Researcher: The target is an integron gene cassette protein from Gammaproteobacteria: MDTSVVFKTELFQPFLPEDSQVNPKVYGAELAYWLAKELAGQGIYTSYPEYEDWGWFIEFIVEDNEYWLCCGNFENEENMWKCFLKRHSKGLFKKTLAPLEPVIPLLNAVRLLLDETPEISSIEWSSEHDT

The starting nanobody, numbered sequentially, is: EVQLVESGGGQVETGGSLRLSCQASGSTSSIFIMAWFRQRPGKEREFVATINVKRDYTTYGSSVKGRFTISRDNAKSTVYLQMNSLKPEDTAVYYCYANWAQRFSWGQGTQVTVSS

Predicted complex (target, then binder):
Amino acid sequence: MDTSVVFKTELFQPFLPEDSQVNPKVYGAELAYWLAKELAGQGIYTSYPEYEDWGWFIEFIVEDNEYWLCCGNFENEENMWKCFLKRHSKGLFKKTLAPLEPVIPLLNAVRLLLDETPEISSIEWSSEHDT
Amino acid sequence: EVQLVESGGGQVETGGSLRLSCQASGSTSSIFIMAWFRQRPGKEREFVATINVKRDYTTYGSSVKGRFTISRDNAKSTVYLQMNSLKPEDTAVYYCYANWAQRFSWGQGTQVTVSS
Repeated sequence: MDTSVVFKTELFQPFLPEDSQVNPKVYGAELAYWLAKELAGQGIYTSYPEYEDWGWFIEFIVEDNEYWLCCGNFENEENMWKCFLKRHSKGLFKKTLAPLEPVIPLLNAVRLLLDETPEISSIEWSSEHDT
Repeated sequence: EVQLVESGGGQVETGGSLRLSCQASGSTSSIFIMAWFRQRPGKEREFVATINVKRDYTTYGSSVKGRFTISRDNAKSTVYLQMNSLKPEDTAVYYCYANWAQRFSWGQGTQVTVSS
């Protein structure tokens, strides 16, 4: 199943300087906030954006399954962005990843949102593992 | 809740066309998204097409864009998948899918076989 997407847009240019970013050239705040707001408009409720030293994400929890939709700039390419799903471990001893089926509503909403946004182009989905 | 029933599958020659139907019943007014997925032999289930039934926006998987069309008949609570220019690699079980907020439902699937 395709759980990662790369796309091109000028919508999410950082408006704060490099020194305000989580790490040098690690962007994604603007994209994460946009995703959270637009997804809510489709009835898909996530956390407000959060960040770690590697990037930004929004959390989606359903039926005790926890997912992060991670997002940020793609490599050092100008105006290239990536979103990818991170599934958290669950169950006894935390050995089982959260299943893919409960997160399909989120993935469908993202597919439609990206495609219906005129400023977004070059949309490529893949099953590529966390890169 | 919501039940989905697919129909319209069958055997067709390469280059042919089929139209799949998925009829929704139950609490259908709450549905946001309807979609088609398929499972090819020995492969995992993959995305084919989706429609936002509130805004009539559609999107397609790259392997079917330009050949397949998803549409809806609001009066019949039905979505369709018009499949044109079929290829042997389109042979799969096609599943209807619907979700509303964080809940979802799958249909039972309908077999499509494209012969050379």

Modeller: All the complexes here are computed, so the binding outcomes are predictions rather than measurements.

Researcher: What happens to affinity when Y57S and N99Q enter the binder?

Modeller: Predicted affinity rises sharply, and this becomes the working design. In CDR2, serine keeps tyrosine's contact with target E116 and adds a hydrogen bond. In CDR3, the longer glutamine still rests against target P105 but now hydrogen-bonds to its backbone and to N108. Either mutation could account for the gain.

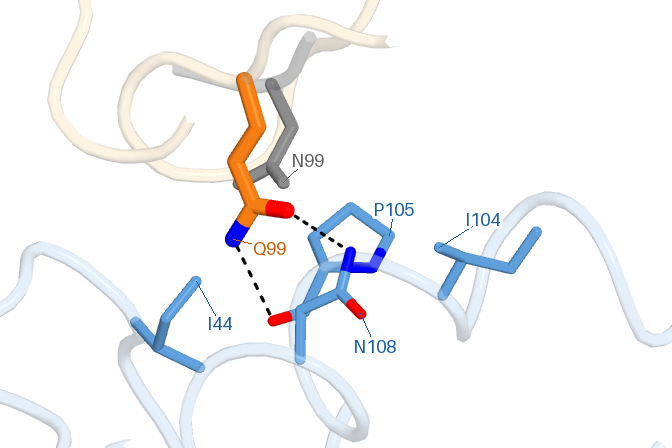
N99Q near target I104, P105 and N108, with the old side chain gray, the new one orange and target residues blue. The close-ups each come from a single predicted structure, whose polar contacts are dashed; the text follows the consensus of the predictions, so the two can differ.

Researcher: True or false: A101G would boost affinity.

Modeller: True, predicted affinity goes up, and the working design takes G101. Both residues only graze target Q42, G43, I44 and P105, so contacts don't explain it. Glycine may let CDR3 settle more comfortably.

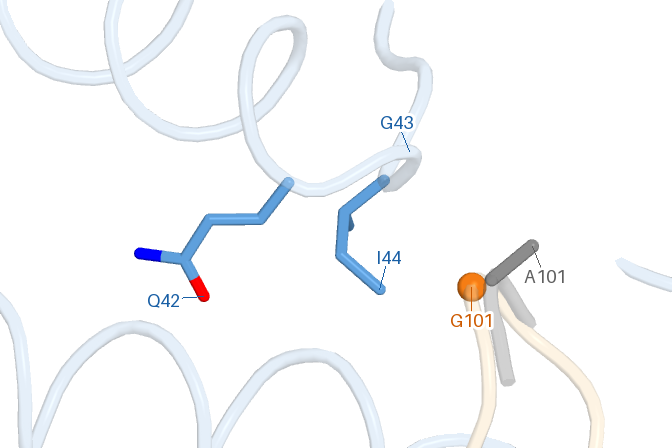
A101G near target Q42, G43 and I44.

Researcher: Would I33R with S57T be expected to raise or lower binding?

Modeller: Lower it greatly, most likely, with no reliable docking. In CDR1, I33 lies against target N108, A109 and L112, a largely nonpolar patch that may reject arginine's charge. Threonine's contribution can't be separated out.

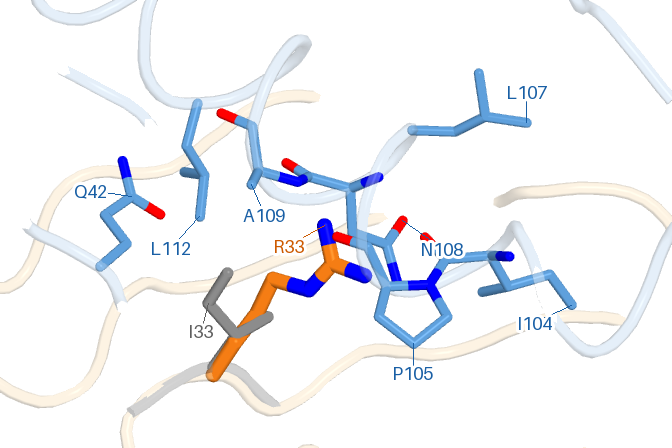
I33R overlaid on the earlier pose, near target N108, A109 and L112.

Researcher: How does the Q102W mutant stack up against the working design?

Modeller: Roughly level in predicted binding, so Q102 stays. Tryptophan keeps this CDR3 position's contacts with target I44 and F60 and its hydrogen bond to the Y45 backbone, and also reaches V62, P105 and L106. Binder N52 loses target L112 and E116, perhaps offsetting the extra packing.

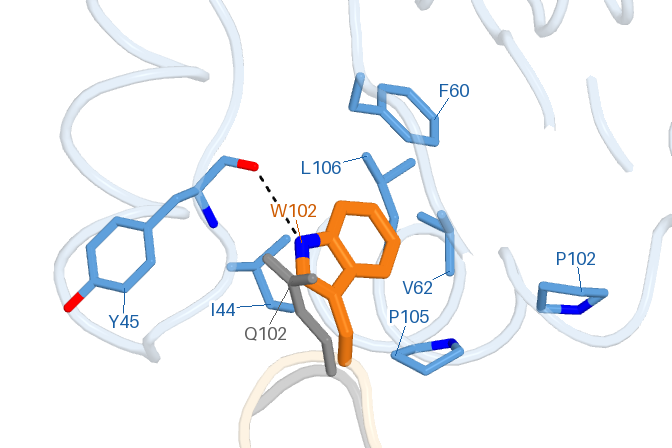
Q102W among target I44, Y45, F60, V62 and L106.

Researcher: What does Y97K do to affinity?

Modeller: Predicted affinity falls steeply, and the pose becomes uncertain. Y97, at the base of CDR3, covers target I104. A positive charge seems poorly suited beside that hydrophobic side chain.

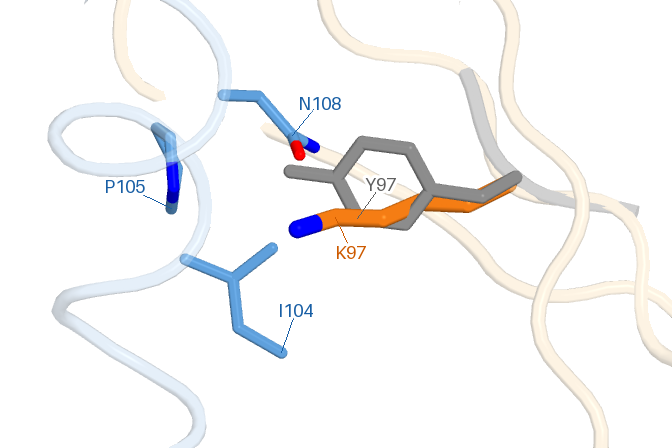
Y97K overlaid on the earlier pose, near target I104, P105 and N108.

Researcher: True or false: F32I with F104L would improve affinity.

Modeller: False; predicted affinity stays level, and neither is kept. In CDR1, isoleucine only brushes target Q42, which phenylalanine leaned on. In CDR3, leucine holds target E101 and P105 but loses P102. Smaller hydrophobic side chains appear tolerable at both positions.

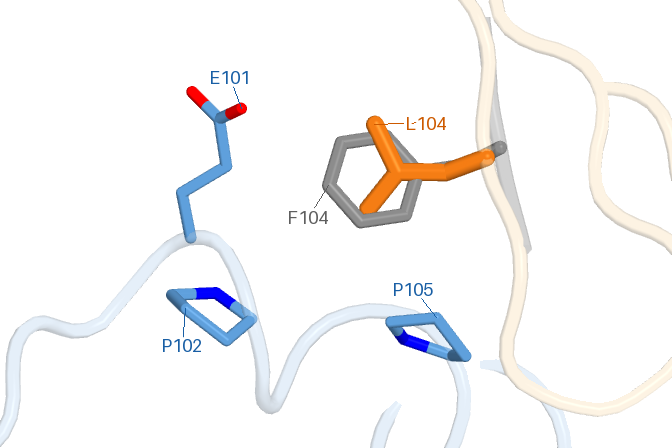
F104L beside target E101, P102 and P105.

Researcher: Relative to the working design, would S57K with Q99V raise or lower binding?

Modeller: The prediction is far lower, with no dependable pose. Valine cannot make Q99's side-chain hydrogen bonds to target P105 and N108. Lysine might pair with target E116 but is much longer than the serine bonded there. Either could be responsible.

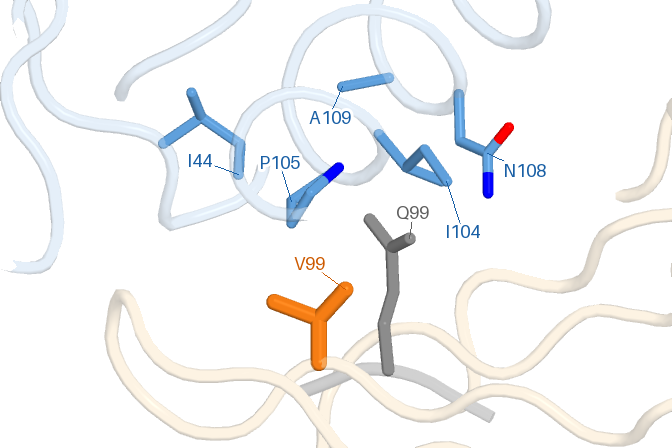
Q99V near target I104, P105 and N108.

Researcher: How does the mutant with R55V and Q99D compare?

Modeller: Far behind in predicted binding. Valine removes the salt bridge from CDR2's R55 to target E116. Aspartate still touches target P105, but the hydrogen bonds to its backbone and N108 are gone. Both losses plausibly matter.

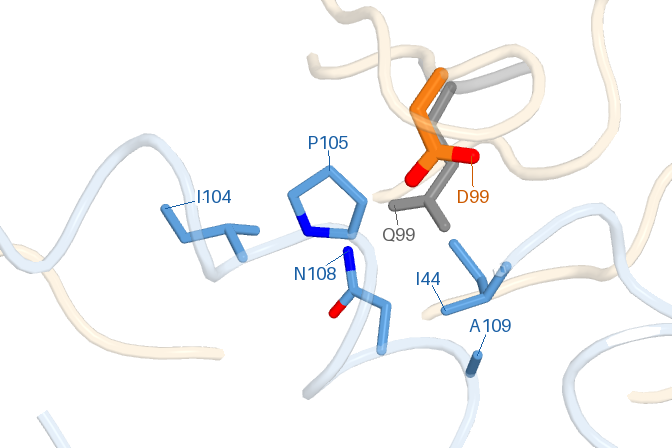
Q99D near target I104, P105 and N108.

Researcher: What happens when I33N and I51F are introduced?

Modeller: Predicted affinity drops heavily. Polar asparagine keeps target L112 but loses N108 and A109. In CDR2, I51 hardly reaches target L112, and phenylalanine makes no consistent contact. Lost hydrophobic packing at 33 is a likely cause, though the ring at 51 might also disturb the nanobody's fold.

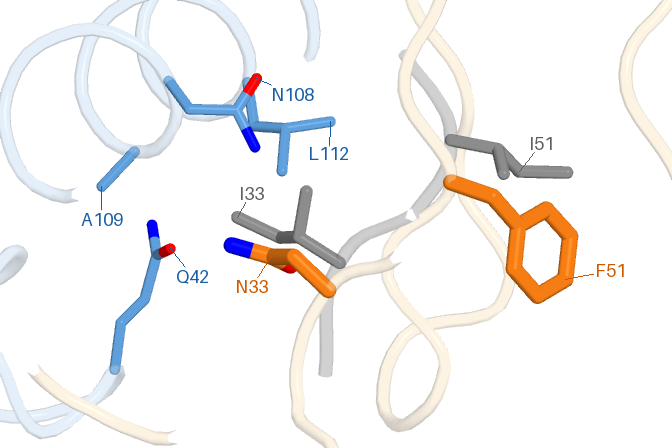
I33N and I51F, with target N108, A109 and L112.

Researcher: True or false: F32L with Y97D would boost affinity.

Modeller: False; predicted affinity is about unchanged, so the working design stands. Leucine only skims target Q42, while aspartate trades packing on target I104 for a hydrogen bond to N108. Position 97 apparently needn't be aromatic, so lysine's problem may be its length or the sign of its charge.

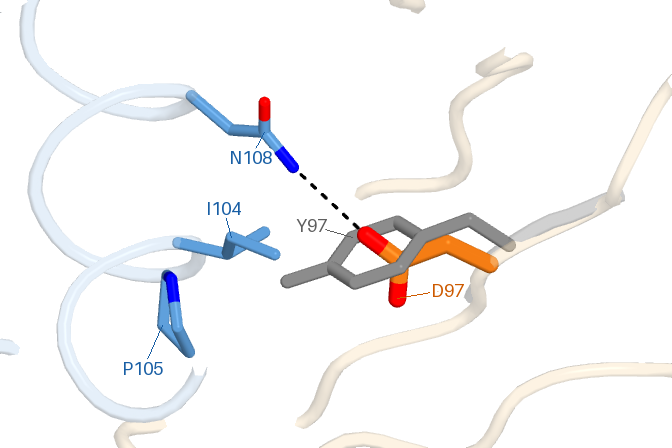
Y97D near target I104, P105 and N108.

Researcher: Should F32Y with Y97R raise or lower binding?

Modeller: Lower it drastically, by prediction, and no convincing complex forms. Tyrosine adds only a hydroxyl to the ring by target Q42. Arginine, like lysine, brings a long, positive side chain to the position facing target I104, making it the likelier cause.

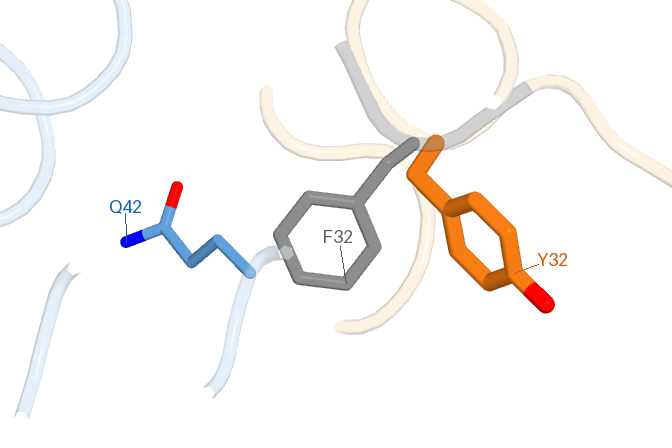
F32Y overlaid on the earlier pose, beside target Q42.

Researcher: Where does the mutant with I33R and I51V stand?

Modeller: Far behind in the predictions, without a trustworthy pose. Valine is a small change at a position that scarcely meets the target. Arginine at 33 now appears in two such mutants, strengthening the suspicion that the patch around target A109 and L112 disfavors it.

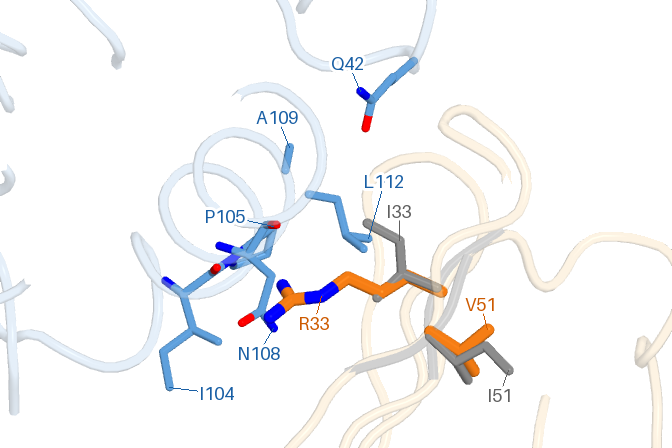
I33R and I51V overlaid on the earlier pose, with target N108, A109 and L112.

Researcher: What happens to affinity with S57D?

Modeller: Predicted affinity holds steady, and serine stays. Aspartate still touches target E116 but replaces the hydrogen bond with a nearby like charge. The contacts don't explain why this costs so little, though binder R55 may soften the repulsion.

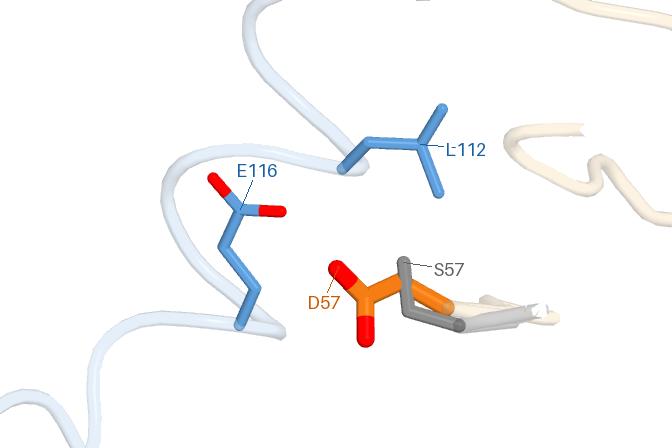
S57D near target L112 and E116.

Researcher: True or false: F32Q with G101P would increase affinity.

Modeller: False; predicted affinity goes far down. Glutamine only grazes target Q42 and G43. Proline presses against target G43, while binder Q102 loses target I44 and binder I33 loses target A109. A stiffened CDR3 would fit glycine's earlier advantage over alanine, but glutamine may contribute too.

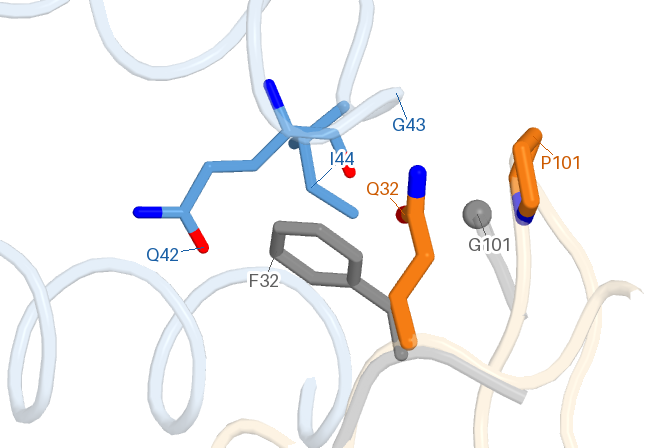
G101P and F32Q near target Q42, G43 and I44.

Researcher: Would F32L with I33F be expected to raise or lower binding?

Modeller: Raise it, most likely, and both join the working design. Leucine maintains contact with target Q42. Phenylalanine covers target A109 and L112 but gives up N108, which binder T50 now touches and hydrogen-bonds to. The ring plausibly suits this nonpolar patch, although neither mutation appears alone.

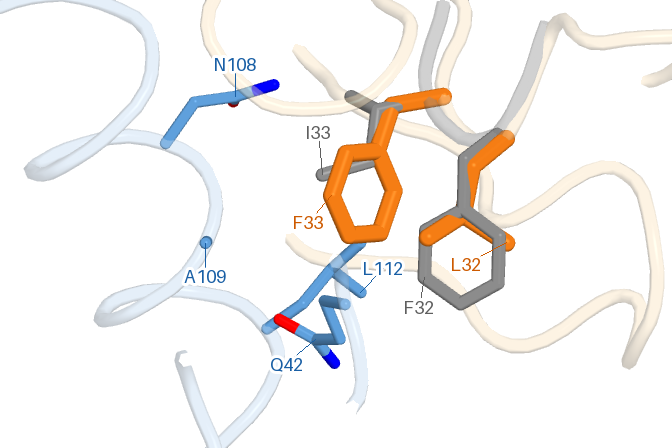
I33F and F32L with target Q42, N108, A109 and L112.

Researcher: Which design is best overall?

Modeller: That one, carrying F32L, I33F, Y57S, N99Q and A101G. It is predicted to bind far better than the start, with a confidently modelled interface: EVQLVESGGGQVETGGSLRLSCQASGSTSSILFMAWFRQRPGKEREFVATINVKRDSTTYGSSVKGRFTISRDNAKSTVYLQMNSLKPEDTAVYYCYAQWGQRFSWGQGTQVTVSS

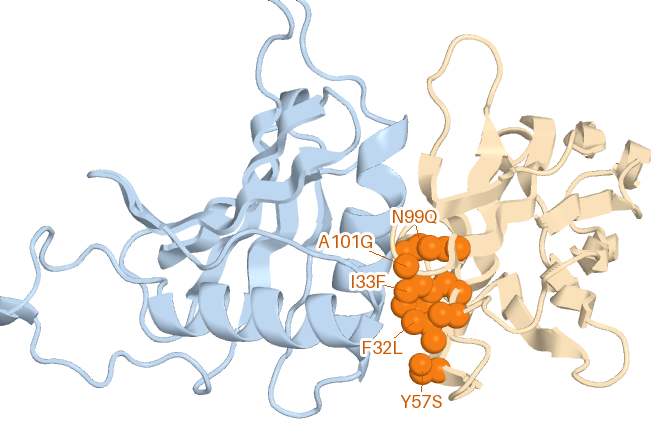
The final complex, with the target pale blue, the binder pale orange and side chains differing from the start as orange spheres.

Researcher: What does this target want from a binder?

Modeller: The predictions favor hydrophobic cover along the target's helical stretch from E101 to E116, supported by polar contacts. Binder F33 covers target A109 and L112, while binder F37, Y97, F104 and W106 gather around target E101 to P105. Binder F47 and T59 meet target R111, and binder Q102 reaches target I44, Y45 and F60.

For polar contacts, they favor glutamine at binder 99, long enough to bond to the target's P105 backbone and N108, and binder R55 with a small residue at 57 facing target E116. Glycine is preferred at binder 101, while 32 and 104 tolerate smaller hydrophobic residues, and extra bulk at 102 brings no clear gain.

They argue most directly against long, positive side chains at binder 97. From paired mutations, they also caution against charged or polar residues at 33, proline at 101, and giving up R55 or Q99.